The target is an archaeal CopG family ribbon-helix-helix protein.

Target sequence: MSKIISISMSEELLDGIDRIQRELGFSGRSEVIRAGIRMLMADSRERERLTGDISSILLLVHAQNVEDTVTEIKHQFEEVVSTHVHHHLREDKCLEILILSGDARRIKRLVEMFQTTGKMEYIKLIVP

Starting nanobody, with both chains numbered sequentially: EVQLVESGGGLVQAGGSLRLSCVASGILDDDSAYAWYRQPPGNERDWVATILRGSTLYADSVKGRFTVSRDNAKNTLYLQMNSLEPEDTATYYCWDVKENIWGQGTLVTVSS

All structures and binding effects here are predicted by computation, not measured in experiments.

## Step 1: T50H and L52Q

T50H with L52Q vs. the parent, initially the starting design: predicted to bind far more weakly. In the parent's CDR2, T50 packs and hydrogen-bonds with target T116, while L52 rests against target R109 and M113. The variant has no reliable pose, so neither the bulkier histidine nor the more polar glutamine can be singled out.

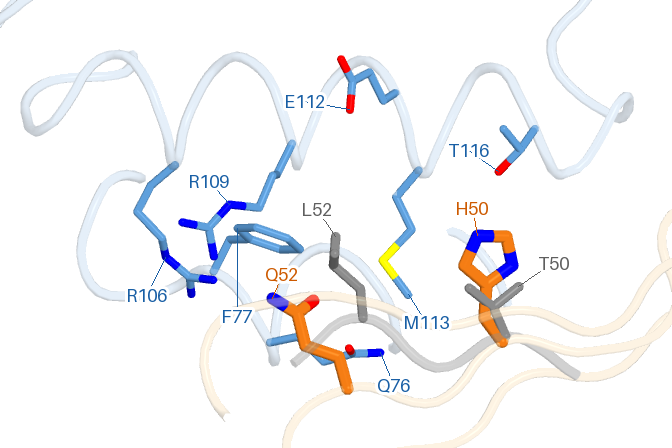
L52Q and T50H, with old side chains gray, new ones orange and target residues blue, including R109, M113 and T116. Here and below, any dashes link polar atoms that lie close in one sampled model; the description keeps to bonds found in a majority of the models.

## Step 2: T50V

Predicted effect on affinity, T50V: strongly detrimental. Valine has nearly the shape of threonine but lacks the hydroxyl that bonds to target T116. Although the variant cannot be placed confidently, this isolated mutation suggests that the hydroxyl matters.

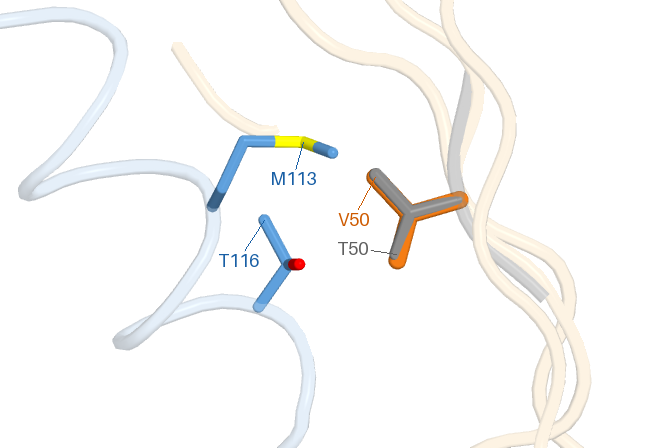
T50V overlaid on the parent's pose, beside target M113 and T116.

## Step 3: A33G and L57S

Predicted affinity after A33G and L57S stands far below the parent's. Binder A33 only grazes the target, whereas framework L57 lies against target E72, I73 and M113. No dependable pose emerges. Serine probably gives up that nonpolar packing, though glycine may also loosen CDR1.

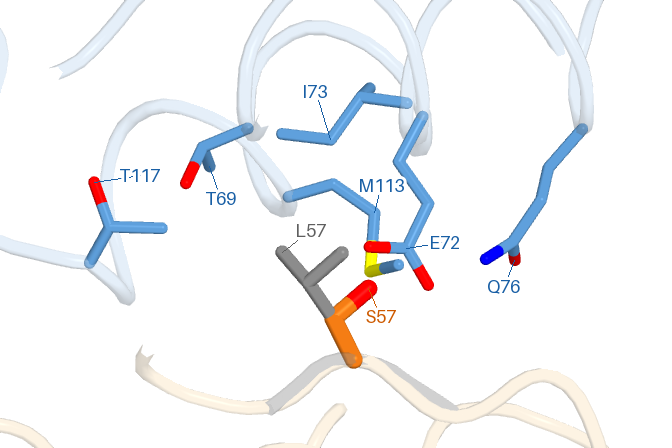
L57S overlaid on the parent's pose, near target E72, I73 and M113.

## Step 4: S55I and T56N

Let's talk about S55I with T56N. The pair is predicted to hurt binding. The parent hydrogen-bonds to target Q76 through S55 and the backbone of T56. Isoleucine has no hydroxyl to offer, but the variant's placement is too uncertain to show what is lost.

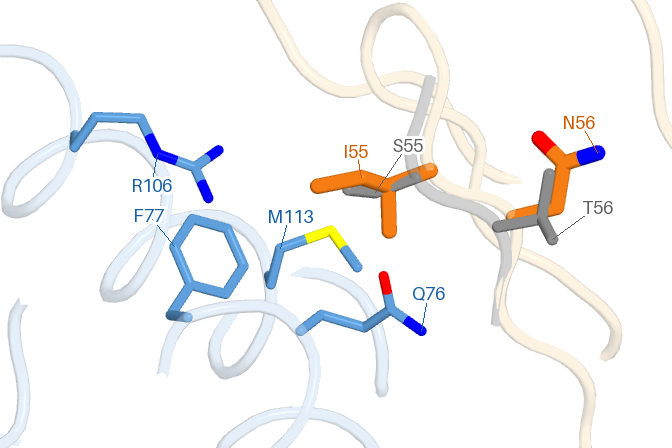
S55I and T56N near target Q76, F77 and R106.

## Step 5: D31W

Carrying D31W, the binder is expected to bind less well than the parent. D31 in CDR1 forms a salt bridge with target R109, which neutral tryptophan cannot replace. Lost charge pairing is a plausible cause, though the new pose is unresolved.

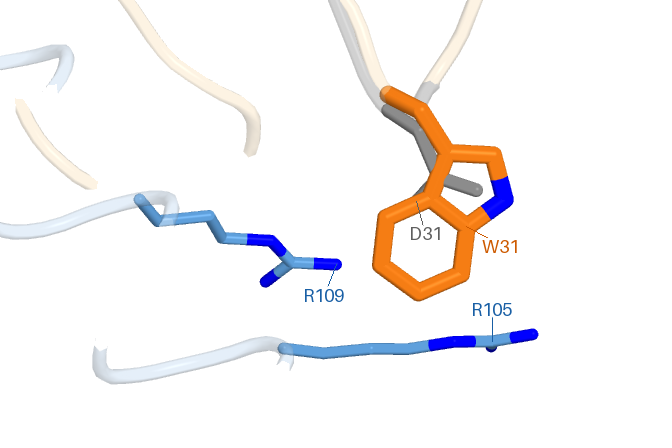
D31W beside target R105 and R109.

## Step 6: T50S and L52N

T50S with L52N vs. the parent: stronger predicted binding. S50 keeps the hydrogen bond and packing with target T116 and also meets M113, while N52 still lies against target R109 and M113. Binder A33, A35 and W47 gain packing with target E112, T116 and K119, respectively. A smaller residue that retains the hydroxyl may let the surfaces settle closer, but neither mutation is tested alone. Both carry forward.

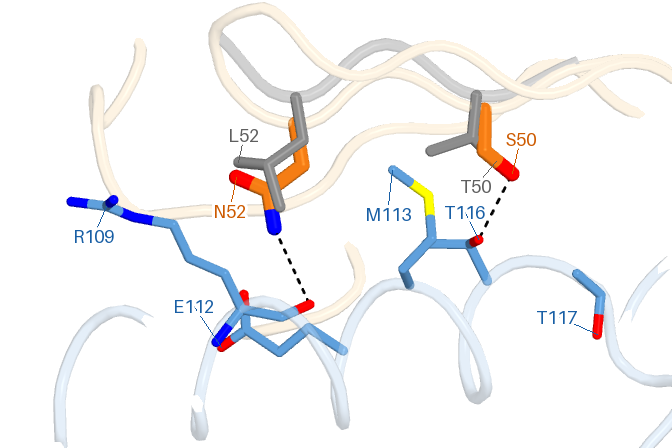
T50S and L52N facing target R109, M113 and T116.

## Step 7: A33Q and T56Q

Modelled effect on affinity, A33Q with T56Q: strongly detrimental. The parent's A33 sits against target E112 and bonds to it through the backbone, while the T56 backbone bonds to target Q76. Glutamine may crowd position 33, but there is no trustworthy pose to confirm it.

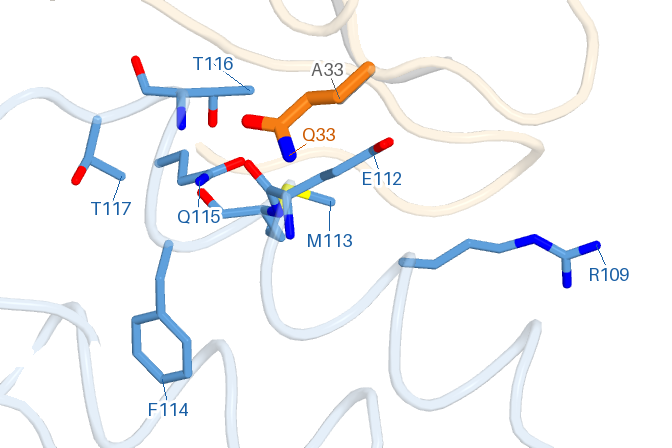
A33Q overlaid on the parent's pose, near target E112, M113 and T116.

## Step 8: Y34L and V97L

Computed affinity after Y34L and V97L stands above the parent's. In CDR3, L97 keeps valine's packing with target Q115 and T116 and extends to E112. Binder position 34 goes from brushing target T116 to having no stable contact. Binder N52 gains a hydrogen bond to target E112, while binder A33 and A35 lose contacts. Leucine's longer reach at 97 is the likelier explanation, and both mutations enter the parent.

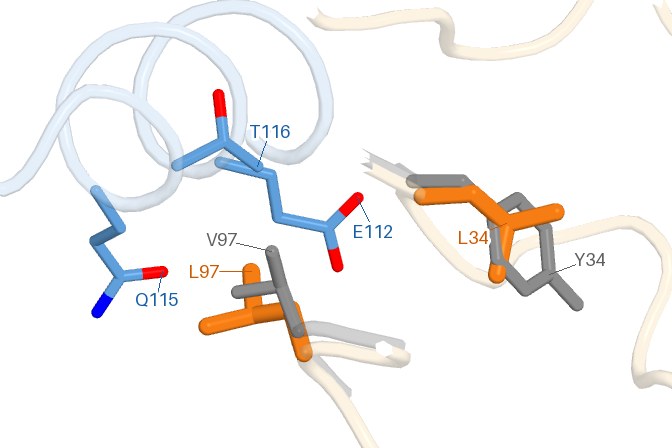
V97L and Y34L with target E112, Q115 and T116.

## Step 9: S50Q and L97H

Consider S50Q with L97H. Together they hurt predicted binding badly. They replace the small hydroxyl group bonded to target T116 and the leucine spanning target E112, Q115 and T116. The model finds no convincing pose. Crowding at 50 would fit step 1, though histidine at 97 may also pack poorly.

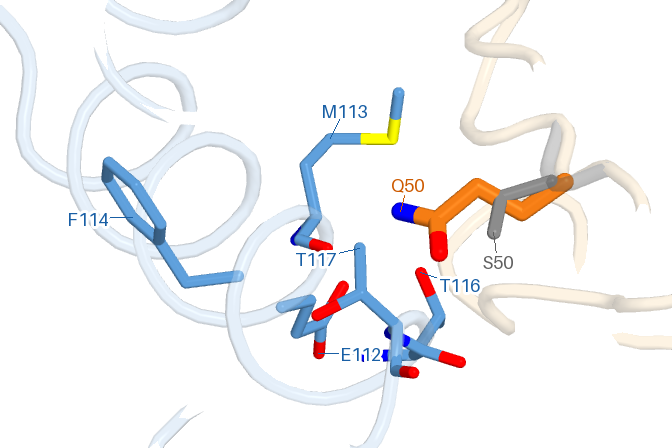
S50Q overlaid on the parent's pose, near target M113 and T116.

## Step 10: R53D

Carrying R53D, the binder improves on the parent in predicted binding. R53 packs against target R109, putting positive charges close together. D53 keeps the packing and forms a salt bridge instead, and binder N52 gains a hydrogen bond to the backbone of target R109. Turning repulsion into attraction most likely explains the gain, and D53 is kept.

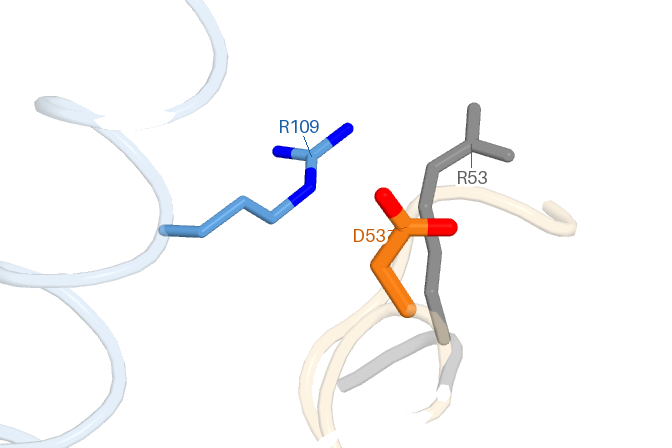
R53D beside target R109.

## Step 11: D53P and L57F

D53P with L57F vs. the parent: far weaker in the model. Proline removes the charge paired with target R109 and constrains the loop. Phenylalanine may be too large for leucine's place against target E72, I73 and M113. The pose is uncertain, and either mutation could be responsible.

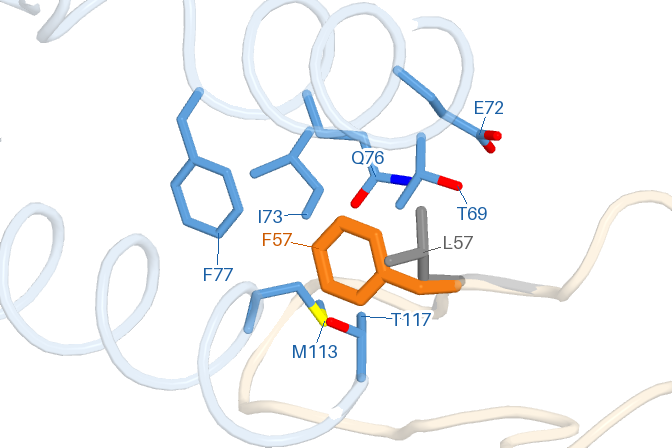
L57F overlaid on the parent's pose, near target E72, I73 and M113.

## Step 12: S55Y

Effect on affinity, S55Y: essentially none expected. In this parent S55 only skims the target, while tyrosine packs against target Q76, F77 and M113 and hydrogen-bonds to R106. The added contacts do not explain the flat result, and S55 stays.

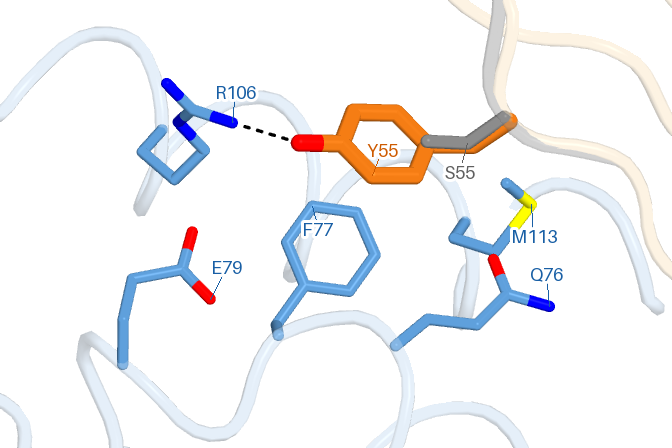
S55Y among target Q76, F77, R106 and M113.

## Step 13: N52D and L97Y

Predicted affinity after N52D and L97Y falls far below the parent's. D52 gains a salt bridge with target R109, but loses asparagine's hydrogen bonds and its packing with target M113. It also puts a negative charge beside target E112. Y97 retains leucine's packing partners and adds a hydrogen bond to target Q115. The contacts point toward D52 as the problem, without clearing the bulky tyrosine.

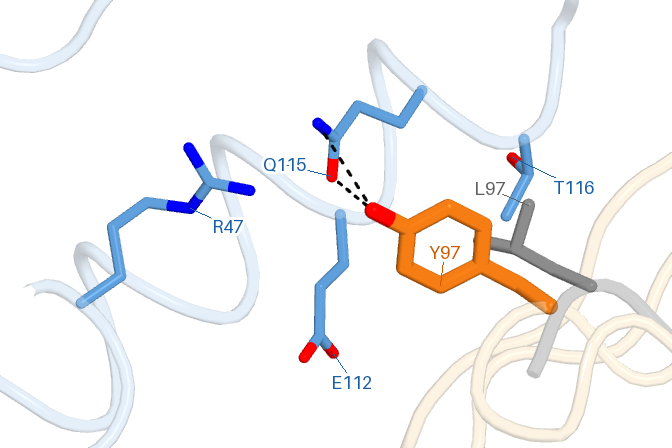
L97Y near target E112, Q115 and T116.

## Step 14: L34Y and N52L

Let's turn to L34Y with N52L, both returns to starting residues. The pair helps predicted binding. L52 trades asparagine's hydrogen bonds for packing across target R109, E112 and M113, and the backbones of binder D30, D31 and S32 gain hydrogen bonds to target R109. Leucine may suit the methionine and the nonpolar stems of the charged residues. Y34, like L34, makes no lasting target contact, but could help position CDR1. Both carry forward.

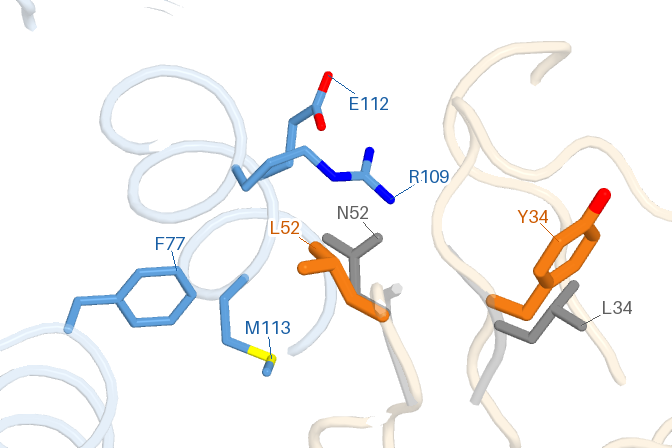
N52L and L34Y with target R109, E112 and M113.

## Step 15: S32Y and A33Q

Carrying S32Y and A33Q, the binder is severely impaired in modelled binding relative to the parent. Q33 packs against target E112, and binder D31 gains a salt bridge with target R109. However, binder positions 30 and 32 lose their backbone bonds to that arginine, L52 leaves target E112, and D53 loses a salt bridge with target R105. The larger side chains may distort CDR1.

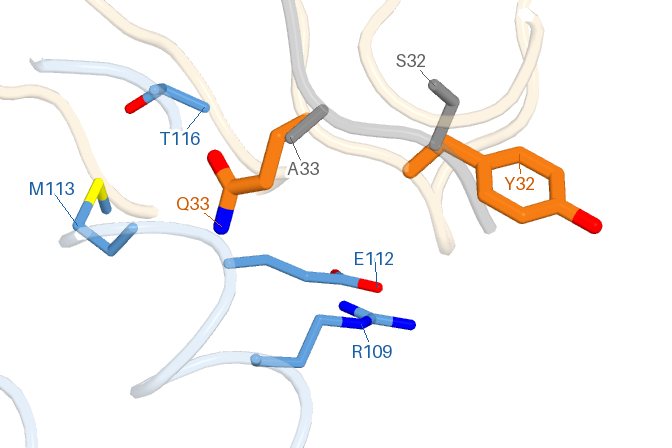
A33Q and S32Y near target R109 and E112.

## Step 16: S32Y and L97V

S32Y with L97V vs. the parent: much weaker predicted binding. V97 keeps target T116 but no longer reaches E112 or Q115. Binder positions 31 and 32 lose their backbone bonds to target R109, L52 loses target M113, and D53 loses target R105. New contacts from binder D31 and S50 apparently cannot compensate. Both variants containing Y32 fare badly, though neither isolates it.

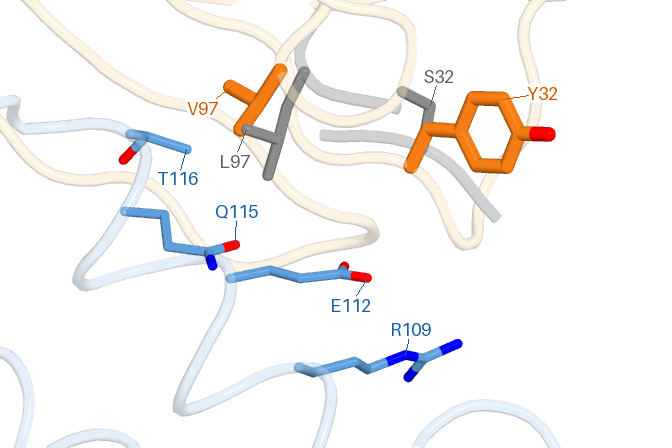
L97V and S32Y with target R109, E112, Q115 and T116.

## Step 17: T56E

Effect on affinity, T56E: little or none predicted. Either residue hydrogen-bonds to target Q76 through its backbone, which probably explains why this side-chain swap matters so little. The parent keeps T56.

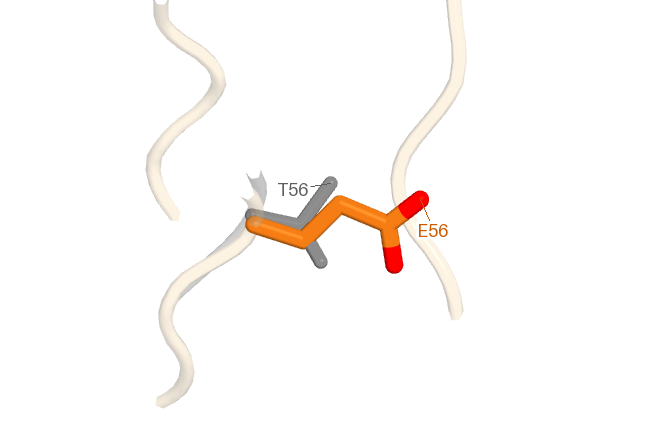
T56E, with no target residue near enough to be drawn.

## Step 18: S32E and D53W

Expected affinity after S32E and D53W stands below the parent's. W53 still leans on target R109 but loses the salt bridges to it and to R105. E32 finds no steady partner, the backbone bonds from binder positions 30 to 32 disappear, and L52 leaves target E112. Binder D31 again gains a salt bridge with target R109, seemingly too little to offset these losses.

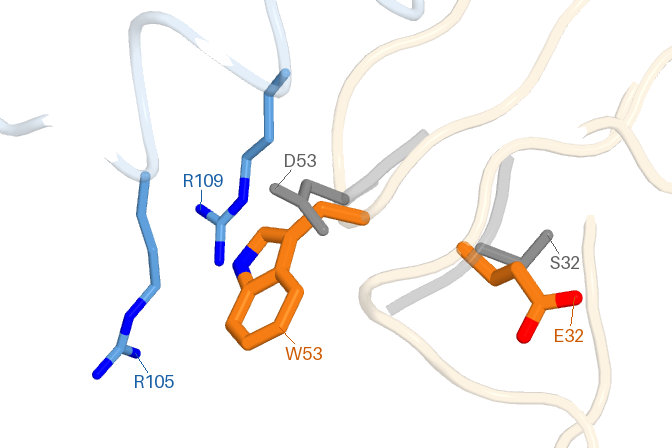
D53W and S32E beside target R105 and R109.

## Step 19: D30F and L97I

Let's talk about D30F with L97I. In the model, the pair hurts binding. F30 loses the backbone bond to target R109, and I97 holds target Q115 and T116 but not E112. Isoleucine branches nearer the backbone than leucine, which may limit its coverage, although either loss could account for the decline.

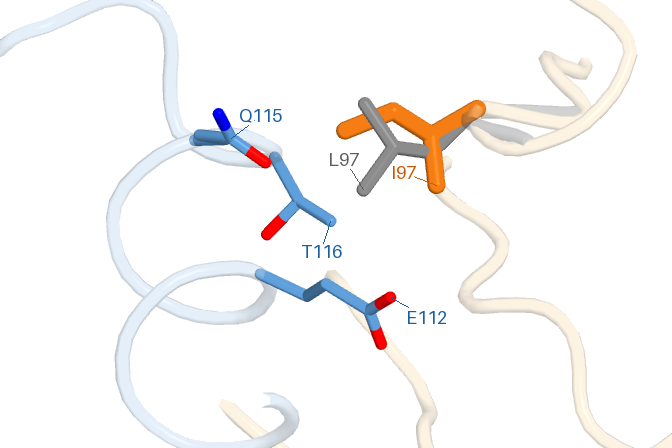
L97I beside target E112, Q115 and T116.

## The resulting design

The best design is the parent from step 14. It differs from the start by T50S, R53D and V97L, and is predicted to bind far better, with a confidently modelled interface.

Final sequence: EVQLVESGGGLVQAGGSLRLSCVASGILDDDSAYAWYRQPPGNERDWVASILDGSTLYADSVKGRFTVSRDNAKNTLYLQMNSLEPEDTATYYCWDLKENIWGQGTLVTVSS

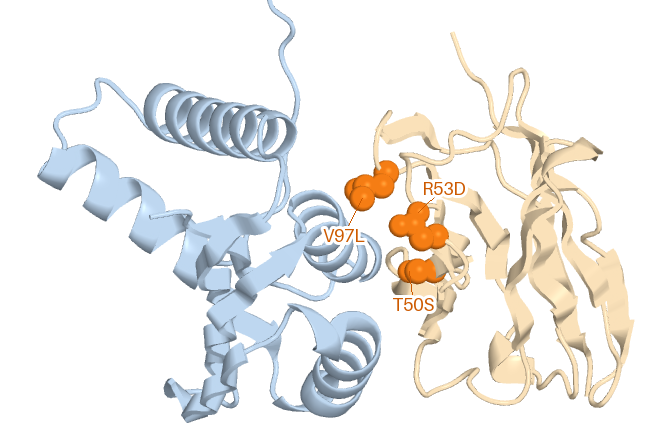
The final complex, with the target pale blue, the binder pale orange and side chains that differ from the start as orange spheres.

## What the target favors

The predictions favor an acidic residue at binder position 53, facing target R105 and R109. They also favor keeping D30, D31 and S32, whose backbones hold target R109 while D31 pairs with target R105. Position 50 does best with a small hydroxyl side chain bonded to target T116.

Leucine is the favored packing residue: at 52 against target R109, E112 and M113, at 57 against target E72, I73 and M113, and at 97 against target E112, Q115 and T116. Binder Y37, D46, W47 and W95 add contacts around target residues 116 to 119, but are never varied. Positions 55 and 56 tolerate tyrosine and glutamate, respectively, without gain.

The predictions argue most directly against a positive charge at 53, loss of the hydroxyl at 50 and tryptophan at 31. Paired mutations suggest, less firmly, avoiding bulk at 32, 33 and 50, a negative charge at 52, and serine or phenylalanine at 57.